# Mutating a minibinder against a calponin-homology domain

A surface that mixes nonpolar side chains with charged and polar groups sets a binder two competing tasks: it must shield the former from water without leaving the latter short of hydrogen-bond partners. The site examined here is such a mixture, formed by helical segments and the loop between them. It belongs to a calponin-homology (CH) domain-containing protein from Pancrustacea, and the sequence may represent only one domain of that protein.

Target sequence: MCEESWRDCCAWLTRIGLITQEHRANSPTATVKDLAYNLRDGVQICRLLNLIQPNSLDLKDISQKPQMAQFLCLRNIRTFLQVCKNVFELKDTDLFQPSMLFDLSDFGKVLCTLSKLSSCPKAQRSNIP

Starting design, a helical minibinder of 94 residues: SRQAIRELINRLLAYTYQFVEPSAVERDILLHIKELESRLDKGEQSEAELVRFIEEFTEFSEAKVRKMKREGADPKDIAFLEEIVRILRAFLAQ

Folding the sequences together gives this model.
Amino acid sequence: MCEESWRDCCAWLTRIGLITQEHRANSPTATVKDLAYNLRDGVQICRLLNLIQPNSLDLKDISQKPQMAQFLCLRNIRTFLQVCKNVFELKDTDLFQPSMLFDLSDFGKVLCTLSKLSSCPKAQRSNIP
Amino acid sequence: SRQAIRELINRLLAYTYQFVEPSAVERDILLHIKELESRLDKGEQSEAELVRFIEEFTEFSEAKVRKMKREGADPKDIAFLEEIVRILRAFLAQ
């Protein structure tokens, strides 16, 4: 169940264009940690918001190369969560805490947030071009 | 001012670089100082935005000092981060 959930997340991230089919997390030998480590610094999840709806977040406001520095990564993650709440209207109960991602203390909650984001009204793109 | 922020960065770097074998705490702090330097150098953010970054970094650092004390971290690391906080707070007070 958890195994399928993170692969469903990878599939969505690939469809929306955040990662390629050749990305490490899409490898047949990948584990959930390959996705989690890719997301840990908060950069990719911030980029995701602009893929869902352009101009949702200004990337100059985040640390684009935080090099796993704790404050910088946590700040990126907090920025992601604030935009999820303010622009994508996710409820506080839908959101994870920054340490759940940065410390990998509850990646299941992170996946739940991403799932809710994928189904929110703004993520439901036009069915027909 | 941007000049005052440059002087802050130089002071923080000088203090941090005096250590021969930096601890994990010292290495982490150096990365944060380098990020502030990069933001200043790029010129994409206003002085107010840079000061807000400094304020957030200061608050994070203070919380980390409190956590390190509760957990019994190495006194040298605590003293290092306390001095970083002192320098940051002196800048913010002006």

All structures and effects on binding described here come from computation, and none from experiment. Each variant is compared with the parent, the best design up to that point, and replaces it only if predicted to bind better. The starting design cannot be placed on the target with confidence, so it offers no dependable contacts for comparison.

## Binder helix 2

Asp28→Arg renders the binder less potent at binding the target, according to the prediction. The mutation reverses a charge and lengthens the side chain in helix 2. Neither form settles into a reliable position on the target, so no contact accounts for the decline.

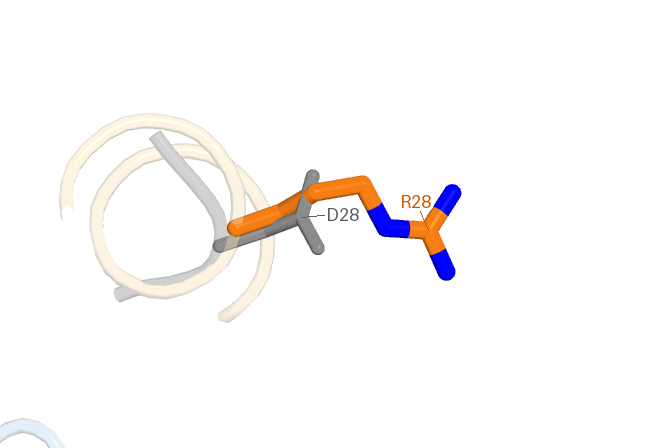
Asp28→Arg, with the old binder laid onto the new pose, the old side chain gray and the new one orange; target residues, blue in the close-ups, are too distant to appear here. These views use one predicted model apiece and draw its polar contacts as dashes; the text goes by what most predictions agree on, which may be fewer bonds.

The computed verdict on Glu35→Gln with Arg39→Lys is probably a worse binder. One mutation neutralizes a carboxylate, and the other keeps a positive charge but trades a guanidinium group for an amine. The binding mode remains uncertain, and the two effects cannot be separated.

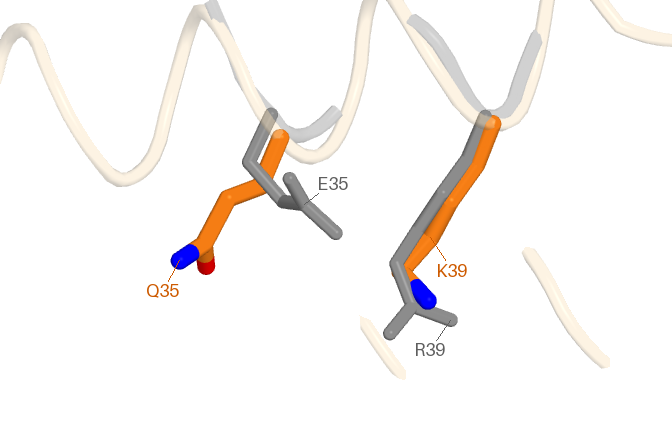
Glu35→Gln and Arg39→Lys, with the old binder laid onto the new pose and no target residue near enough to draw.

For the Glu35→Val variant, the predicted binding affinity declines. Valine has no charge, cannot hydrogen bond through its side chain and suits helices less well than glutamate. Any of these could matter, but no trustworthy complex is available to distinguish them.

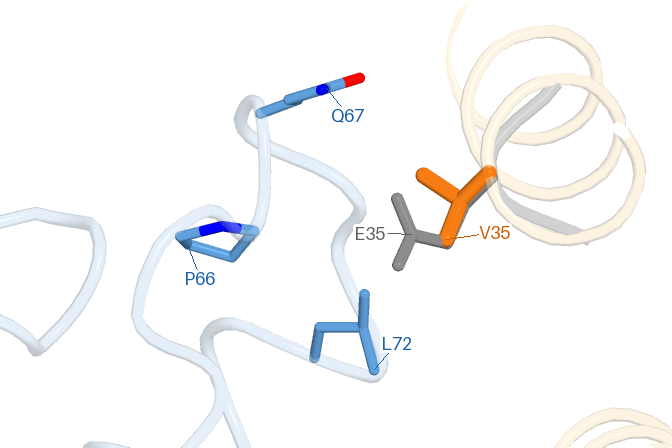
Glu35→Val, with the old binder laid onto the new pose, beside target Pro66, Gln67 and Leu72.

Variant Leu31→Pro behaves as a compromised binder in the model. Its placement is again unresolved. Proline lacks the backbone NH that a helix needs for its internal hydrogen bonds, so distortion of helix 2 is a plausible cause.

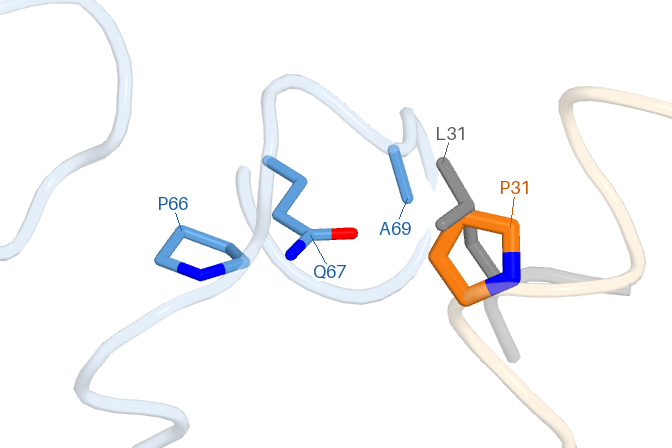
Leu31→Pro with target Pro66, Gln67 and Ala69.

## Binder helix 3 alongside helix 2

Relative to the parent, which is still the starting design, Glu56→Trp with Phe60→Tyr weakens the predicted association with the target. Helix 3 exchanges an acid for a bulky indole and gains a hydroxyl on an existing ring. The added aromatic surface yields no well-defined complex, and neither mutation can be singled out.

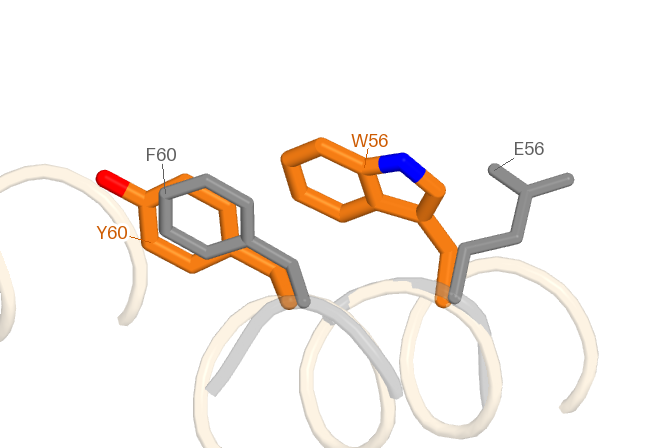
Glu56→Trp and Phe60→Tyr, with the old binder laid onto the new pose and no target residue within drawing range.

Glu49→Arg with Phe60→Tyr is expected to make the binder less potent at binding the target. Here the tyrosine accompanies a charge reversal earlier in helix 3, and the docking stays ambiguous. Tyr60 is common to both pairs, which raises suspicion without establishing that it is responsible.

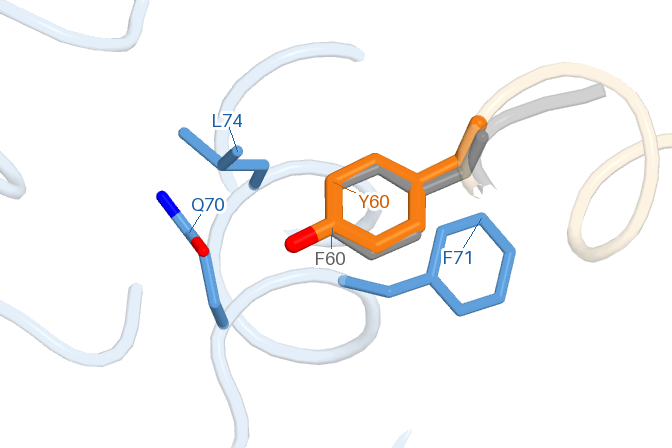
Phe60→Tyr with target Gln70, Phe71 and Leu74.

Phe60→Leu is assessed computationally as probably a worse binder. Leucine preserves nonpolar character but gives up the broad, flat ring. No dependable contacts support an explanation, although this single mutation suggests that hydrophobicity alone is insufficient at position 60.

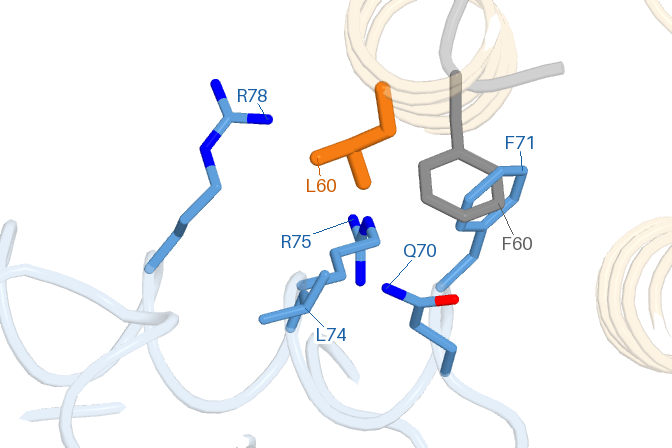
Phe60→Leu with target Gln70, Phe71, Leu74, Arg75 and Arg78.

For the variant combining Glu35→Asp and Gln45→Ile, the modelled affinity holds steady. Position 35 keeps its negative charge on a shorter side chain, while a binder loop residue becomes nonpolar. The complex is still poorly defined, and the starting design remains the parent.

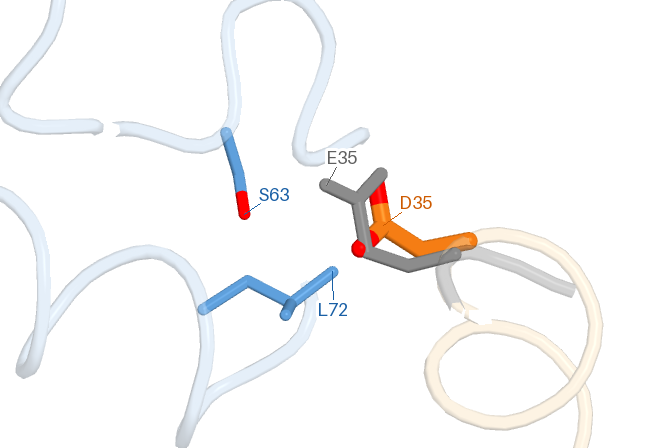
Glu35→Asp with target Ser63 and Leu72.

Variant His32→Phe behaves as a greatly improved binder in the prediction. The design now adopts a credible position on the target, with Phe32 of helix 2 resting against target Phe71. Replacing a polar imidazole with a benzene ring probably gives that exposed aromatic residue a partner that is cheaper to remove from water. The mutation is carried forward.

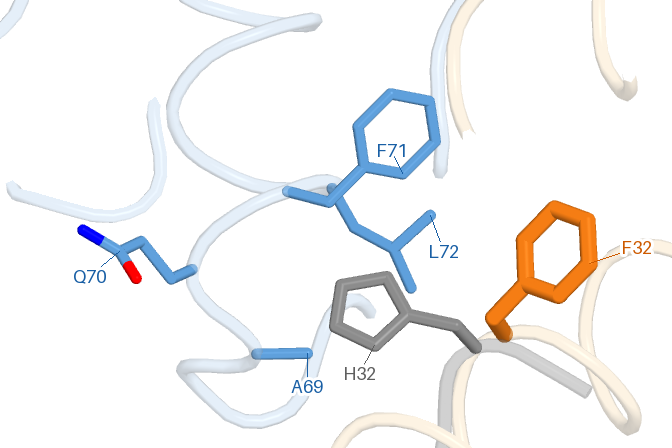
His32→Phe with target Ala69, Gln70, Phe71 and Leu72.

Relative to this new parent, Phe53→Leu with Ala73→Gly strengthens the predicted association. In helix 3, Phe53 lies against target Phe71, Leu72 and Arg75, whereas Leu53 retains Phe71 and Arg75 and releases Leu72. Binder position 73, in a loop, has no persistent contact in either form.

Elsewhere, binder Asp28 and Arg39 gain hydrogen bonds to the backbone of target Gln70 and Ile62, respectively. The smaller leucine may let helix 2 seat more closely, but the glycine could also contribute. Both mutations pass into the parent.

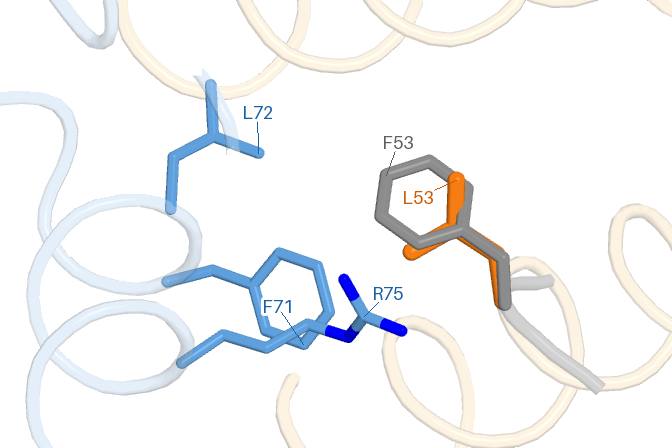
Phe53→Leu with target Phe71, Leu72 and Arg75.

Arg27→Gln with Phe32→Gly renders the binder less potent in the model. Gln27 loses the hydrogen bond that arginine makes to the backbone of target Gln67. Gly32 abandons target Phe71 and only grazes Leu72. New packing of binder Asp28 against target Gln70, and of binder Glu56 against target Arg75, does not compensate. Losing the ring is a likely cost, given the effect of introducing it, but the share due to Gln27 is unknown.

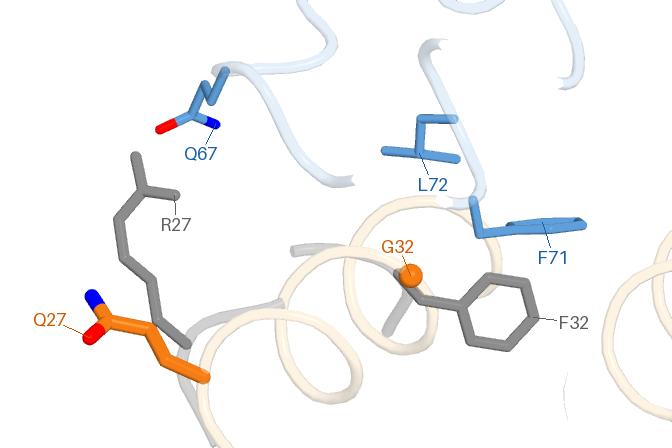
Arg27→Gln and Phe32→Gly with target Gln67, Phe71 and Leu72.

## Around the target loop and across the binder surface

The computed verdict on Asp28→Ser with Arg39→Lys is probably a much worse binder. Asp28 sits against target Ala69 and hydrogen bonds to the Gln70 backbone, while Ser28 maintains neither contact. Lys39 preserves the bond to the target Ile62 backbone, adds one to the Lys60 backbone and avoids the close approach of Arg39 to the like-charged target Arg75.

Hydrogen bonds from binder Arg27 to the target Gln67 backbone and from binder Lys64 to target Gln70 also disappear. The losses cluster around position 28, which implicates the serine, although this pair does not isolate it.

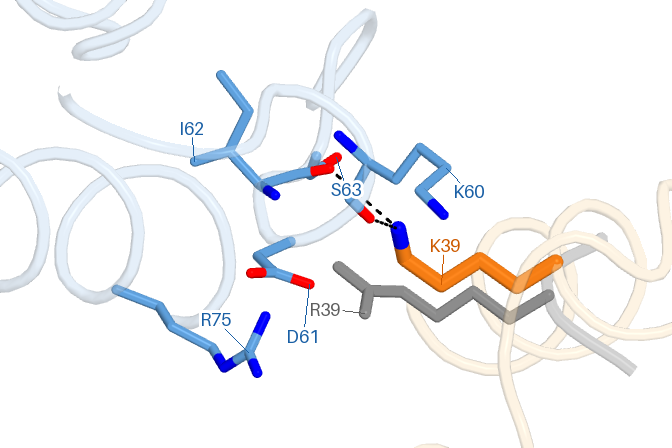
Arg39→Lys with target Lys60, Asp61, Ile62, Ser63 and Arg75.

For the Leu31→Lys variant, the predicted affinity declines. Like leucine, lysine lies along target Gln67 and Ala69, and it adds a hydrogen bond to the Gln67 backbone. Binder Arg27 meanwhile loses its own bond to that backbone. The net result may be an exchange of donors, with the extra cost of partly burying a positive charge.

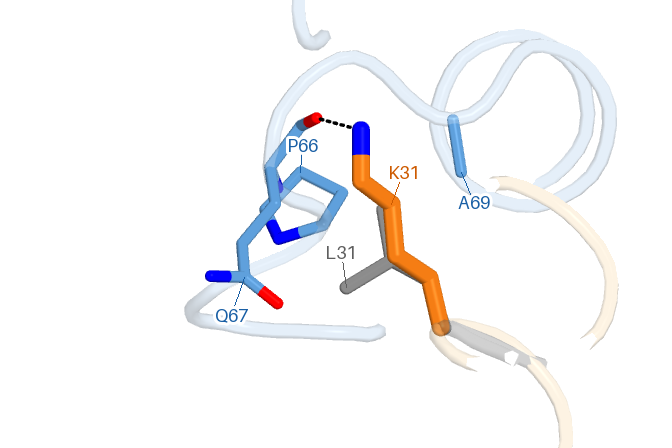
Leu31→Lys with target Pro66, Gln67 and Ala69.

Variant Ala48→Ser is modelled as a binder equivalent to the parent. Neither residue at this helix 3 position engages the target consistently, so the added hydroxyl appears to have little to act on. It is not retained.

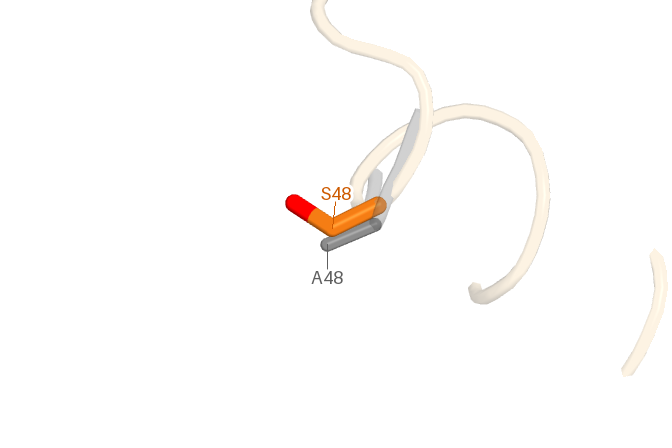
Ala48→Ser, with no target residue close enough to be drawn.

Relative to the parent, Arg39→Leu weakens the computed association. Leucine removes the positive charge near target Arg75, but it also forfeits the hydrogen bond to the Ile62 backbone and finds no lasting contact of its own. A long hydrogen-bond donor here seems to be worth more than the repulsion it incurs.

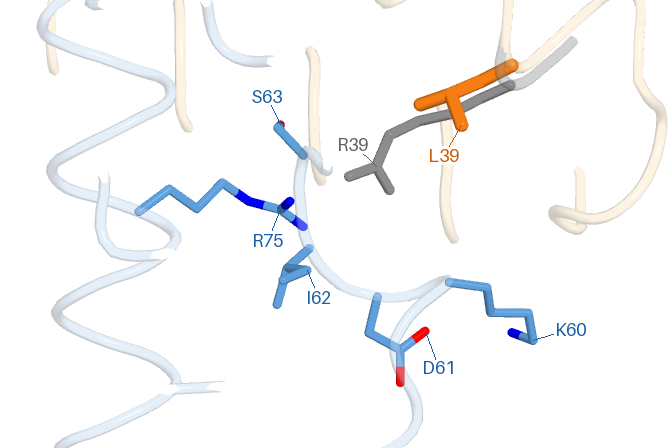
Arg39→Leu with target Lys60, Asp61, Ile62, Ser63 and Arg75.

Glu35→Arg with Phe60→Asn is predicted to render the binder far less potent. In the parent, Glu35 hydrogen bonds to target Ser63 and lies against Ser63 and Leu72, while Phe60 covers target Gln70 and Phe71. The variant can no longer be placed reliably. A charge reversal beside a lysine- and arginine-bearing surface and the loss of a ring next to Phe71 are both plausible causes, and their effects are not separable.

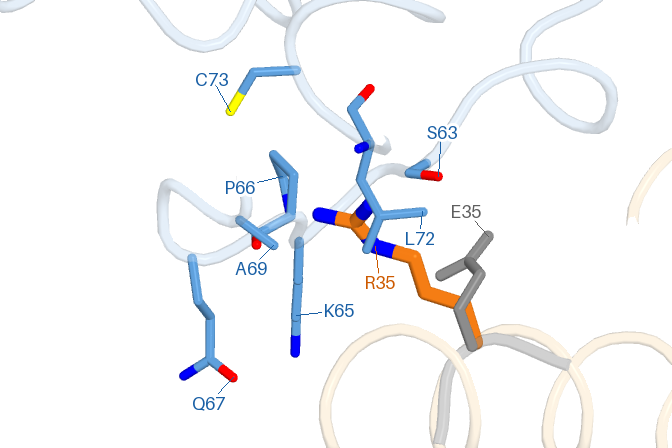
Glu35→Arg, with the variant laid onto the parent's pose, near target Ser63, Lys65, Pro66, Gln67 and Leu72.

Glu26→Ala with Ala90→Asn is assessed computationally as probably a neutral change. These positions, in helices 2 and 4, have no regular contact with the target before or after mutation, which fits the lack of effect. The parent is kept.

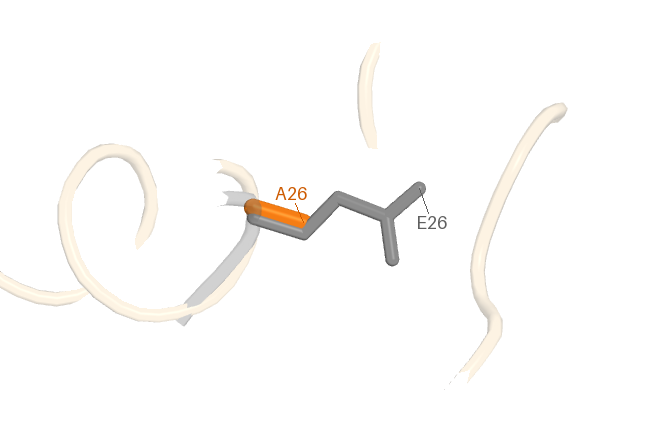
Glu26→Ala, with no target residue near enough to appear.

For the Leu31→Gln variant, the modelled affinity holds steady, and leucine is retained. Glutamine keeps the contacts with target Gln67 and Ala69, extends to Pro66 and Leu72, and hydrogen bonds to the Lys65 backbone. Binder Arg27 again loses its bond to the Gln67 backbone. Because that loss accompanies both glutamine and lysine, it cannot by itself explain the lysine result. Glutamine's neutrality or its wider packing may make the difference.

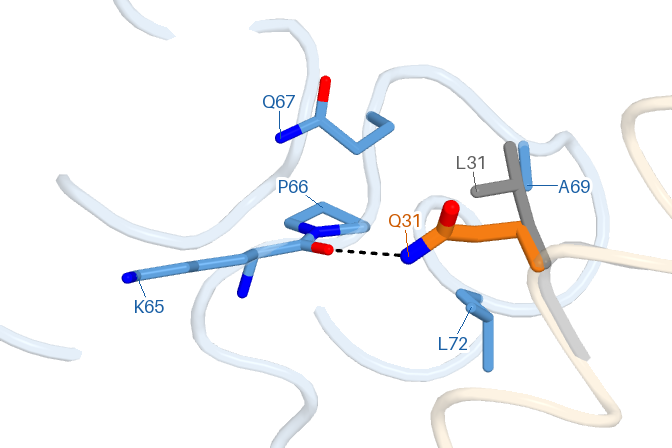
Leu31→Gln with target Lys65, Pro66, Gln67, Ala69 and Leu72.

Variant Asp28→Thr behaves as a severely compromised binder in the prediction. Threonine sustains neither the contact with target Ala69 nor the hydrogen bond to the Gln70 backbone. The bonds from binder Arg27 to target Gln67 and from binder Lys64 to target Gln70 vanish as well. This single mutation reproduces the losses seen in the Ser28 pair, suggesting that the aspartate holds the neighbouring polar contacts in register, probably by accepting a hydrogen bond from a backbone NH.

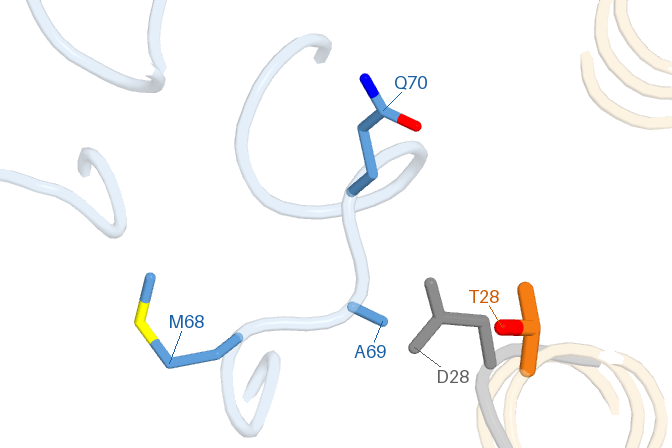
Asp28→Thr with target Met68, Ala69 and Gln70.

## The interface as a whole

The best design carries His32→Phe, Phe53→Leu and Ala73→Gly. It is predicted to bind far better than the starting design, and its interface is modelled with confidence.

Final sequence: SRQAIRELINRLLAYTYQFVEPSAVERDILLFIKELESRLDKGEQSEAELVRLIEEFTEFSEAKVRKMKREGGDPKDIAFLEEIVRILRAFLAQ

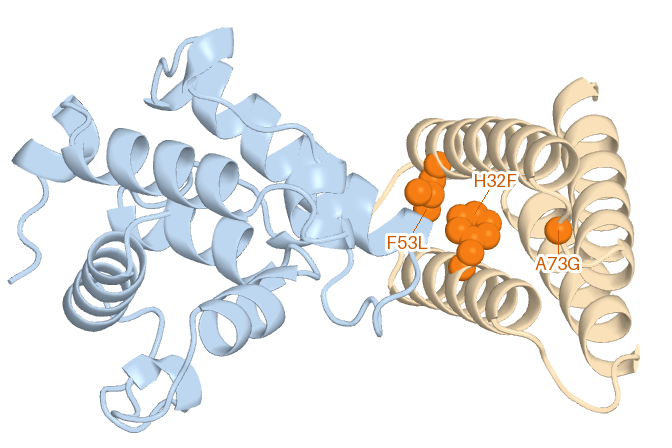
The whole final complex, with the target pale blue, the binder pale orange and the side chains that differ from the start as orange spheres.

The predictions favor a nonpolar enclosure for target Phe71, supplied by binder Phe32, Leu53, Phe57 and Phe60. The evidence is clearest for phenylalanine at 32. At 60, phenylalanine is preferred to leucine, while leucine at 53 is supported only together with Gly73. Binder Glu56 borders this cluster and forms a salt bridge with target Arg75, and binder Glu44 rests against target Lys60, although neither is tested alone.

Around that core, the predictions favor polar side chains that reach the target's backbone. Position 28 calls for aspartate at Gln70, and position 39 for a long donor such as arginine at Ile62. An acid at 35 appears suited to Ser63, and position 31 accepts an uncharged leucine or glutamine against Gln67 and Ala69. Binder Lys64 adds a hydrogen bond to target Gln70, while the bond from binder Arg27 to target Gln67 seems replaceable.

The choices to avoid are threonine, arginine and probably serine at 28, proline or lysine at 31, valine at 35, leucine at 39, and removal of the ring at 32 or 60. Mutations tried away from the interface, at 26, 48 and 90, offer no predicted gain.